# Substitutions in a nanobody against a CUT domain-containing protein

The starting design is a nanobody (VHH) that sits against a largely helical, hydrophobic patch of a CUT domain-containing protein from Lophotrochozoa. All structures here are computed, and every effect on binding is a prediction drawn from them, not a measurement.

Target sequence: QQHLEAHLNISTEELVKRVREFLGRFSISQRLFGEKVLGLSQGSVSDLLARPKPWCVLTQKGREPFARMKMFLEDQDG

Starting design: QVQLQESGGGLVQPGGSLRLSCAASGFPISKNLLSWVRQAPGEGREWVSGILIALDITDYADSVKGRFTIARDNVKNTLYLLMDSLKSDDTAVYYCAKQTKYTSEGFEKHIDSWGQGTQVTVSS

Predicted structure:
Amino acid sequence: QQHLEAHLNISTEELVKRVREFLGRFSISQRLFGEKVLGLSQGSVSDLLARPKPWCVLTQKGREPFARMKMFLEDQDG
Amino acid sequence: QVQLQESGGGLVQPGGSLRLSCAASGFPISKNLLSWVRQAPGEGREWVSGILIALDITDYADSVKGRFTIARDNVKNTLYLLMDSLKSDDTAVYYCAKQTKYTSEGFEKHIDSWGQGTQVTVSS
């Protein structure tokens, strides 16, 4: 129950904030992160990180990069 | 306290192979950026290879690309440098370093900690 509720409370803005903090820590480019973690081109990753849409209005495809961010960040919390 | 201890250096003939190890303590390598740096006699330090384990990304200086492989074992908290096709120009003291920024340019100002170094000598 608690695990399912945590999955339903996804904040795309919080995911992006945490990703930006990681990138700043090691001076990693958005391009490299997009390629290695998200499978996205530079332009797509830049728009996603600058203007993340809320989870509830995203299509299933639009949610994929944020799900990958969440998985990455959970591994870092390890 | 952060410690890095290199081992595995030695004397090898040209074309030979060596594996360097760097045992890390005081921090998890899995959440950090690590590099190998070398210094030949009478020369400045040269960045050789780096790894950011969190993104599974590696990079190499052009002088070693295709011959050296950086690797790790997160359980042993140990970094490796697998060196193949060694040349006399590879003769140097090799250092393991904890590095703060993912860059080879100006790398020295971004080093938190150095190991003691291990000597690699390539001679016929």

Residues are numbered sequentially along each chain, not by an antibody scheme. In the binder's CDR2, Leu52, Ala54, Leu55 and Ile57 together cover target Phe22, Phe26, Ile28, Leu32, Phe33, Lys36 and Phe72, while Asp56 makes a backbone hydrogen bond to Lys36. In CDR1, Asn32 hydrogen-bonds to target Arg25, and Leu33 rests on target Phe26. CDR3 lays Lys101 and Tyr102 along target residues Gly24 to Ile28.

## 1. L55I

Binder Leu55 lies among target Phe22, Ile28, Phe33 and Phe72. Replacing it with isoleucine is expected to help, and the mutant becomes the running best. Ile55 keeps those partners and adds target Val37, suggesting that a side chain branched nearer the backbone fits this hydrophobic pocket more fully.

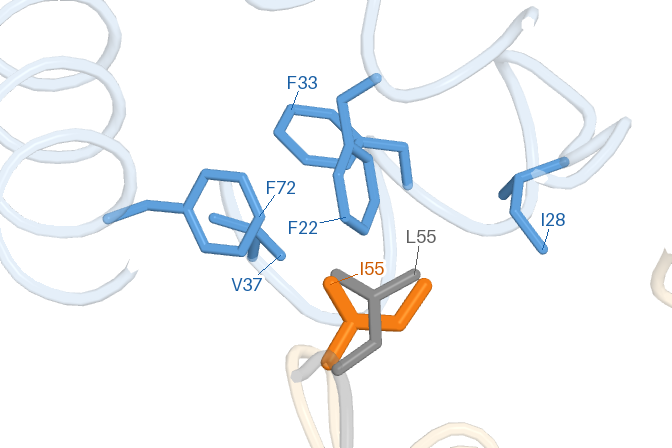
L55I is shown with the old side chain in gray, the new one in orange, and target Phe22, Ile28, Phe33, Val37 and Phe72 in blue. Only one of the repeated predictions is pictured each time, with dashes for its possible hydrogen bonds; the text counts only contacts that most of the models share.

## 2. N32L

Leucine replaces binder Asn32, which in the running best only grazes target Arg25 and Phe26. The mutant is less likely to bind, by the model, so asparagine stays. The leucine finds no lasting partner, and binder Tyr102 loses contact with target Leu32. A small polar residue may position the neighboring loops better.

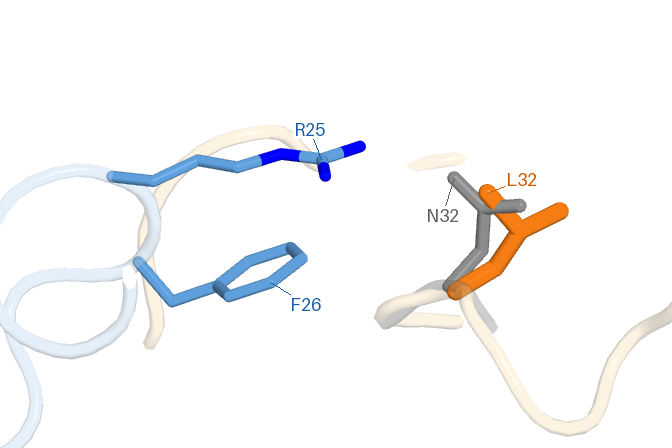
N32L is shown beside target Arg25 and Phe26.

## 3. L52Y

Binder Leu52, which touches target Phe22, Phe26 and Ile28, becomes tyrosine. This mutant is expected to be a far weaker binder and is set aside. It cannot be placed reliably on the target, perhaps because the rigid phenol ring is too large for the space.

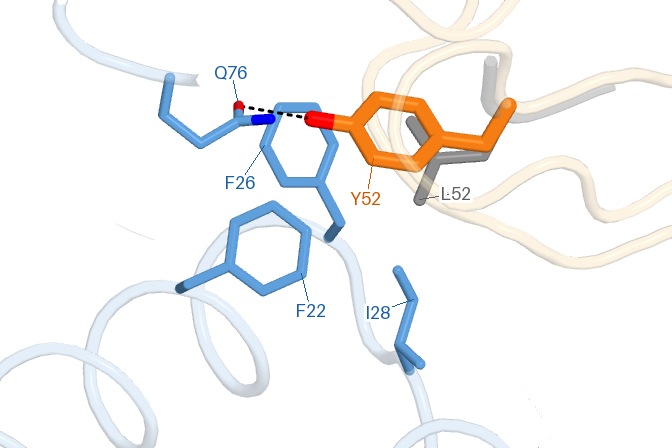
L52Y is shown with target Phe22, Phe26, Ile28 and Gln76.

## 4. Y102Q

Binder Tyr102 shares a backbone-to-backbone hydrogen bond with target Phe26 and leans on target Ile28 and Leu32. Substituting glutamine is expected to hurt greatly, leaving the running best unchanged. Gln102 retains the hydrogen bond and Ile28, but not Leu32. A flexible, polar amide probably covers this nonpolar surface less well than an aromatic ring.

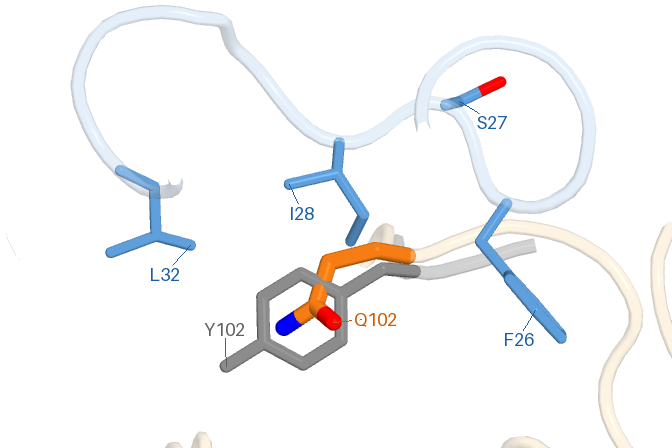
Y102Q is shown with target Phe26, Ser27, Ile28 and Leu32.

## 5. L52I

Isoleucine takes the place of binder Leu52, against target Phe22, Phe26 and Ile28. By the model, the mutant is far less likely to bind, and it is dropped. No dependable bound arrangement emerges. Because the two residues are isomers, the likely problem is shape, with branching near the backbone poorly accommodated here.

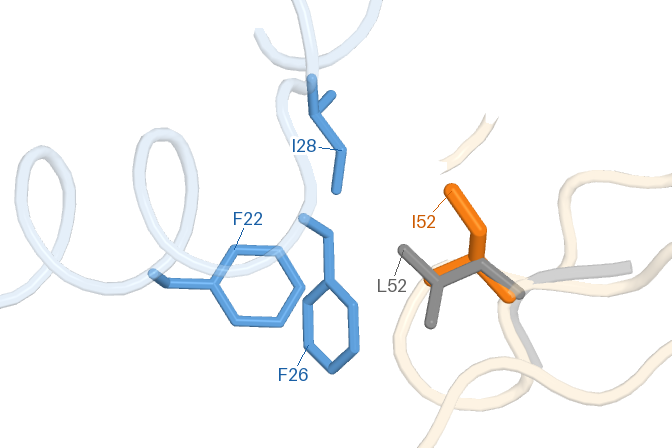
L52I is shown with target Phe22, Phe26 and Ile28.

## 6. L52R

This mutant exchanges binder Leu52, the neighbor of target Phe22, Phe26 and Ile28, for arginine. A much weaker binder is expected, so leucine is retained. The modelled complex is too uncertain to assign contacts, but burying a long, charged side chain among nonpolar groups would plausibly be costly.

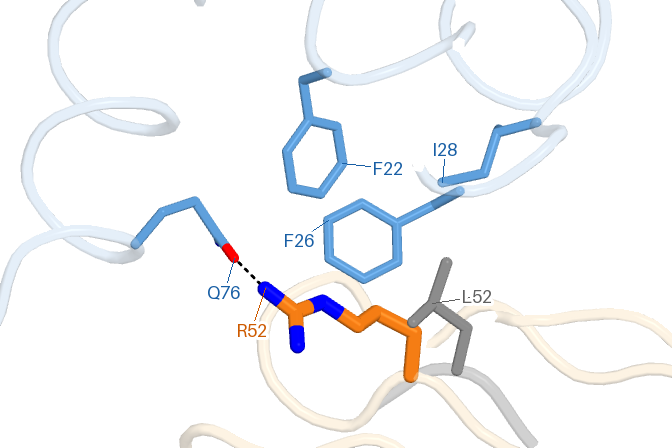
L52R is shown with target Phe22, Phe26, Ile28 and Gln76.

## 7. T100M

Binder Thr100 makes only glancing contact with target Arg25 and Phe26. Methionine here is expected neither to help nor to hurt, and it is not carried forward. Met100 remains just as peripheral, while binder Leu52 loses contact with target Phe22. The extra length apparently finds nothing useful to cover.

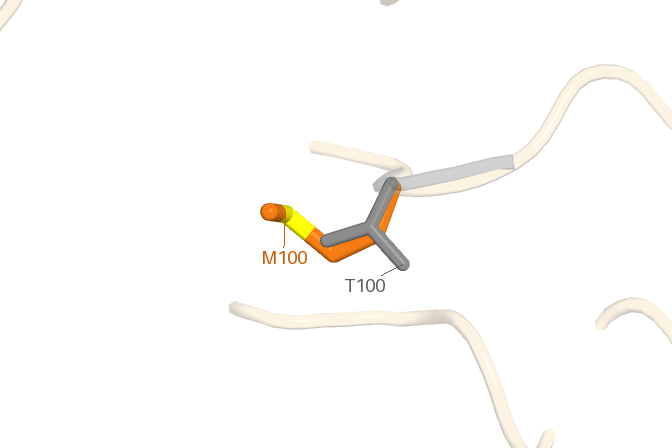
T100M is shown with no target residue near enough to be drawn.

## 8. A54W

Tryptophan replaces binder Ala54, whose methyl group meets target Phe22. The substitution is expected to hurt severely and is discarded. The nanobody no longer has a well-defined position on the target. A reasonable inference is that CDR2 approaches too closely here to admit an indole ring.

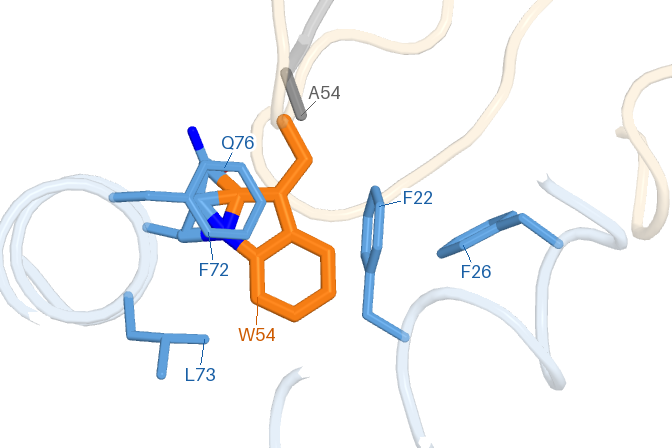
A54W is shown with target Phe22, Phe26, Phe72, Leu73 and Gln76.

## 9. K101R

Binder Lys101 hydrogen-bonds to the backbone of target Gly24 and Arg25 and lies along Phe26 and Ser27. With arginine in its place, the design is expected to be a weaker binder, so lysine stays. Arg101 trades those interactions for a hydrogen bond to target Ser27. Since the charge is conserved, the geometry of lysine's tip probably matters.

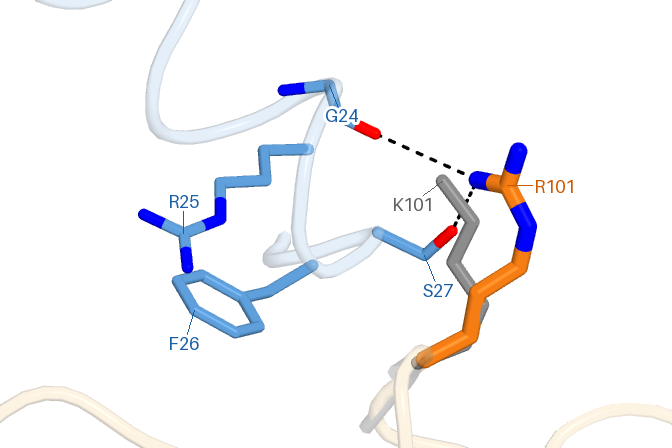
K101R is shown with target Gly24, Arg25, Phe26 and Ser27.

## 10. I55V

Binder Ile55, in contact with target Phe22, Ile28, Phe33, Val37 and Phe72, is shortened to valine. Binding becomes far less likely, by the model, and isoleucine is kept. Val55 holds the other partners but no longer reaches Ile28. Removing a single carbon seems to leave the pocket underfilled.

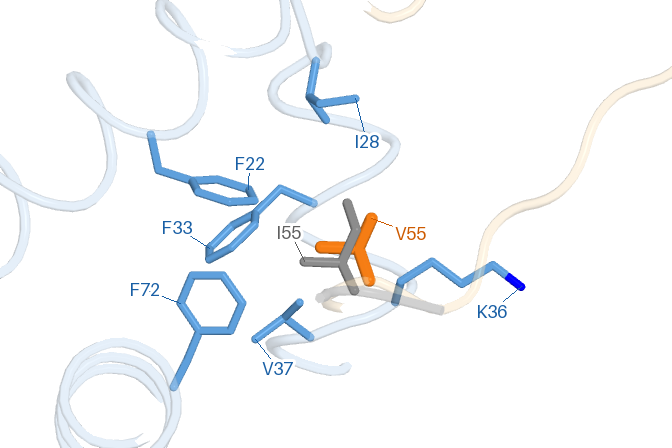
I55V is shown with target Phe22, Ile28, Phe33, Lys36, Val37 and Phe72.

## 11. L33W

Binder Leu33, which rests on target Phe26, becomes tryptophan. The result is expected to be a far weaker binder and is not retained. No trustworthy binding mode is found, possibly because the bulky ring crowds Phe26 or the adjacent binder loops.

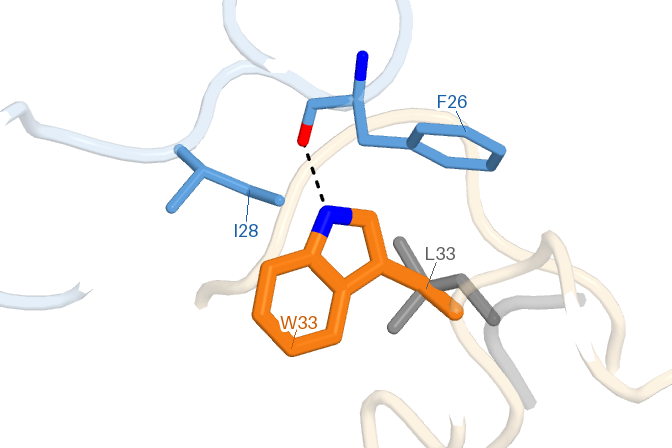
L33W is shown beside target Phe26 and Ile28.

## 12. K101H

Histidine replaces binder Lys101, which bonds to the backbone of target Gly24 and Arg25 and contacts Phe26 and Ser27. This is expected to hurt, and the running best stands. His101 loses the hydrogen bonds and merely brushes Phe26 and Ser27. Elsewhere, binder Lys31 gains target Gln76 as a partner, and binder Leu52 loses target Phe22. Like arginine, histidine seems unable to put a donor where lysine does.

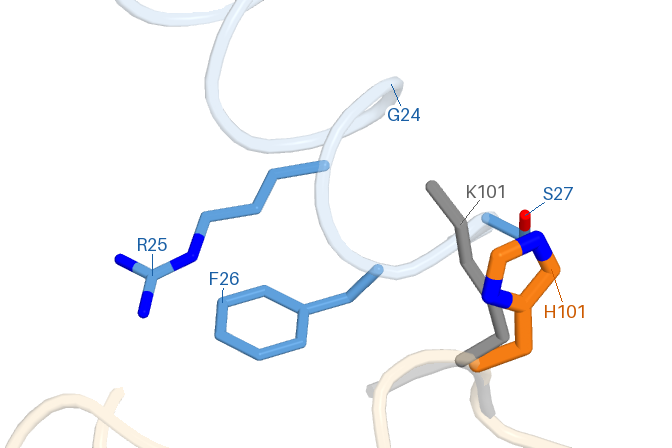
K101H is shown with target Gly24, Arg25, Phe26 and Ser27.

## 13. T100F

Binder Thr100, at the fringe of target Arg25 and Phe26, becomes phenylalanine. The model makes this mutant less likely to bind, so threonine remains. Phe100 gains no real contact, while binder Leu52 parts from target Phe22 and binder Lys101 from target Phe26. The rigid ring may disturb its neighbors more than flexible methionine does.

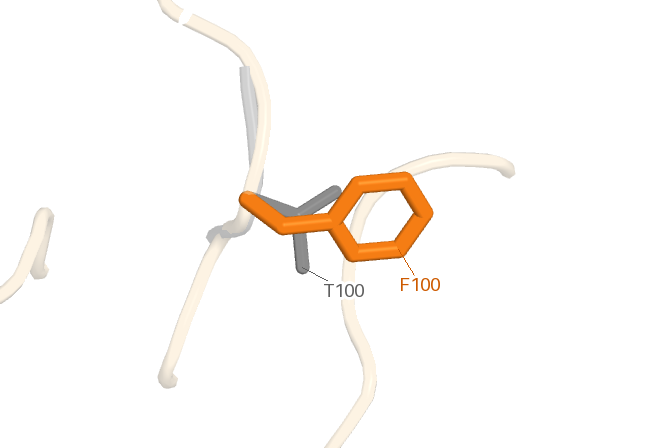
T100F is shown without target residues, as none lies close enough.

## 14. Y102W

Binder Tyr102 pairs its backbone with that of target Phe26 and covers target Ile28 and Leu32. With tryptophan here, the mutant is expected to be a stronger binder, and it becomes the running best. Trp102 keeps the hydrogen bond and Ile28 but loses Leu32, while binder Lys31 now touches target Gln76. Glutamine also loses Leu32, so that contact cannot explain the difference. The broad aromatic surface or the added Lys31 contact may account for the gain.

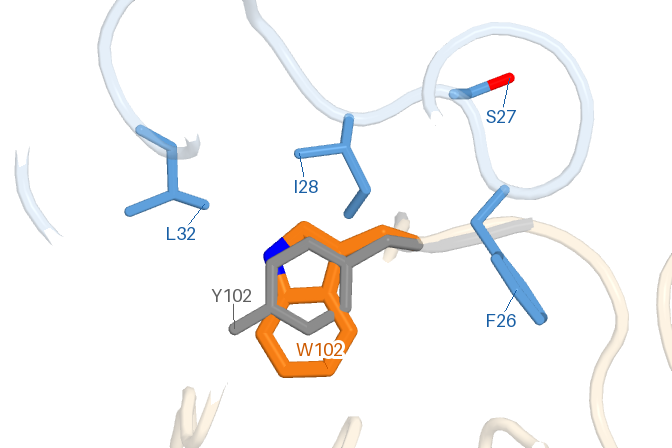
Y102W is shown with target Phe26, Ser27, Ile28 and Leu32.

## 15. I57A

Binder Ile57, which lies against target Leu32 and Lys36, is trimmed to alanine. The substitution is expected to help and joins L55I and Y102W in the running best. Ala57 scarcely reaches either residue, but binder Ile55 and Trp102 both gain contact with target Leu32. Removing bulk probably lets these side chains settle closer.

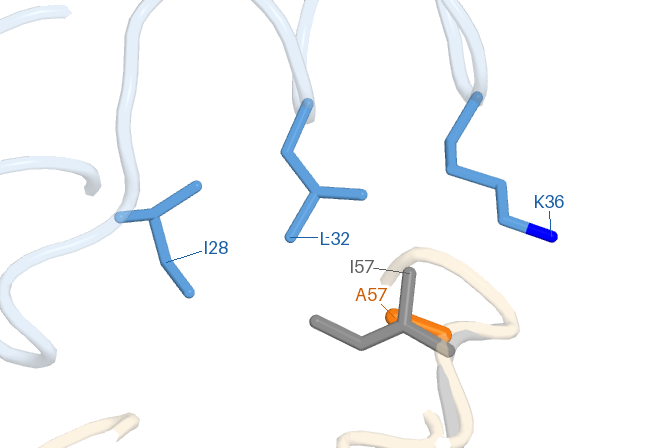
I57A is shown with target Ile28, Leu32 and Lys36.

## 16. L33V

Valine replaces binder Leu33 next to target Phe26. The mutant is about as likely to bind as the running best, by the model, and is not adopted. Val33 still meets Phe26, although binder Leu52 loses target Phe22 and Phe26, and binder Trp102 loses target Ile28. The contacts do not explain why these losses cost so little.

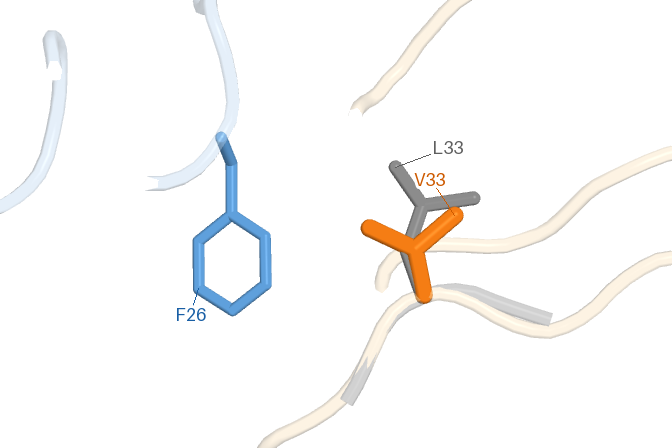
L33V is shown beside target Phe26.

## 17. D56E

Binder Asp56 makes a backbone hydrogen bond to target Lys36. Lengthening it to glutamate is expected to make little difference, so aspartate stays. Glu56 lacks the bond and only skims Lys36. The bond may contribute little, or the retained negative charge near the lysine may suffice.

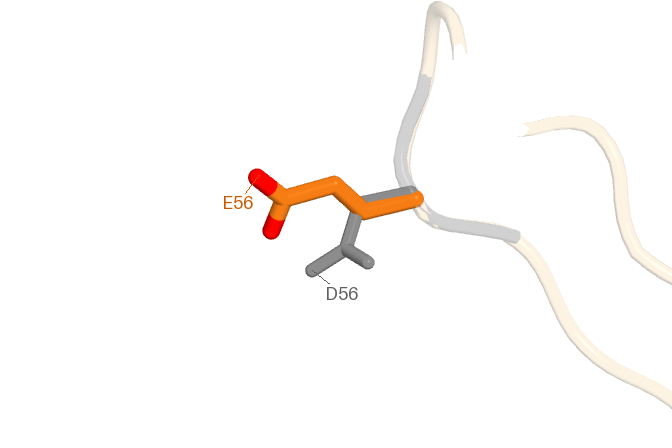
D56E is shown with no target residue within drawing distance.

## 18. L33I

Binder Leu33, in contact with target Phe26, becomes isoleucine. The mutant is expected to be neither a stronger nor a weaker binder, and the running best is unchanged. Ile33 keeps Phe26, with the same losses at binder Leu52 and Trp102 as in the valine mutant. The position appears to accept aliphatic side chains of moderate size.

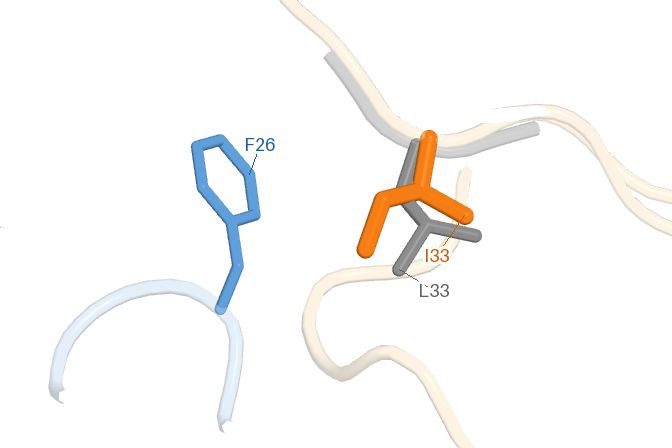
L33I is shown beside target Phe26.

## The final design and what the target favors

The best design overall is L55I+I57A+Y102W, which is expected to be a far stronger binder than the start. Its interface is predicted with confidence and includes a hydrogen bond from binder Lys31 to the backbone of target Gln76.

Final design: QVQLQESGGGLVQPGGSLRLSCAASGFPISKNLLSWVRQAPGEGREWVSGILIAIDATDYADSVKGRFTIARDNVKNTLYLLMDSLKSDDTAVYYCAKQTKWTSEGFEKHIDSWGQGTQVTVSS

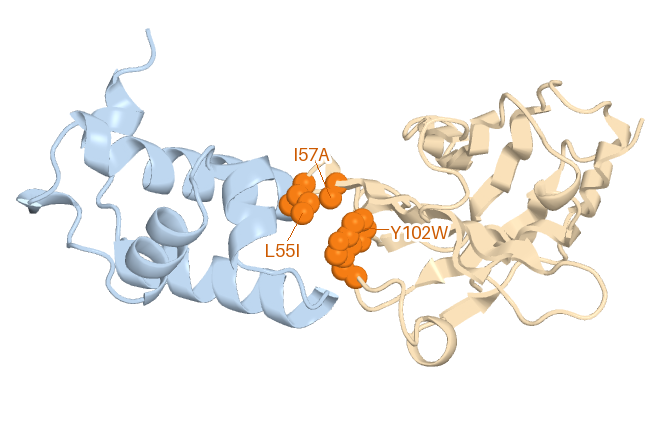
The whole final complex is shown with the target in pale blue, the binder in pale orange, and the side chains of L55I+I57A+Y102W as orange spheres.

The predictions favor a closely fitted, nonpolar CDR2 over target Phe22, Phe26, Ile28, Phe33, Val37 and Phe72. Among the residues tried, that means leucine at binder position 52, isoleucine at 55, and small alanines at 54 and 57. In CDR3, they favor lysine at 101, bonding to the backbone of target Gly24 and Arg25, and a large aromatic residue at 102 over target Ile28 and Leu32. In CDR1, position 33 suits a moderate aliphatic group against target Phe26, and asparagine is preferred to leucine at 32. Binder positions 56 and 100 tolerate glutamate and methionine, respectively, without gain.

The predictions disfavor bulky rings at binder positions 33, 52, 54 and 100, arginine or isoleucine at 52, a shorter side chain at 55, arginine or histidine at 101, and a polar amide at 102. Shape appears to matter as much as hydrophobicity on this target, since the same exchange of leucine for isoleucine is expected to help at 55, hurt greatly at 52 and change little at 33.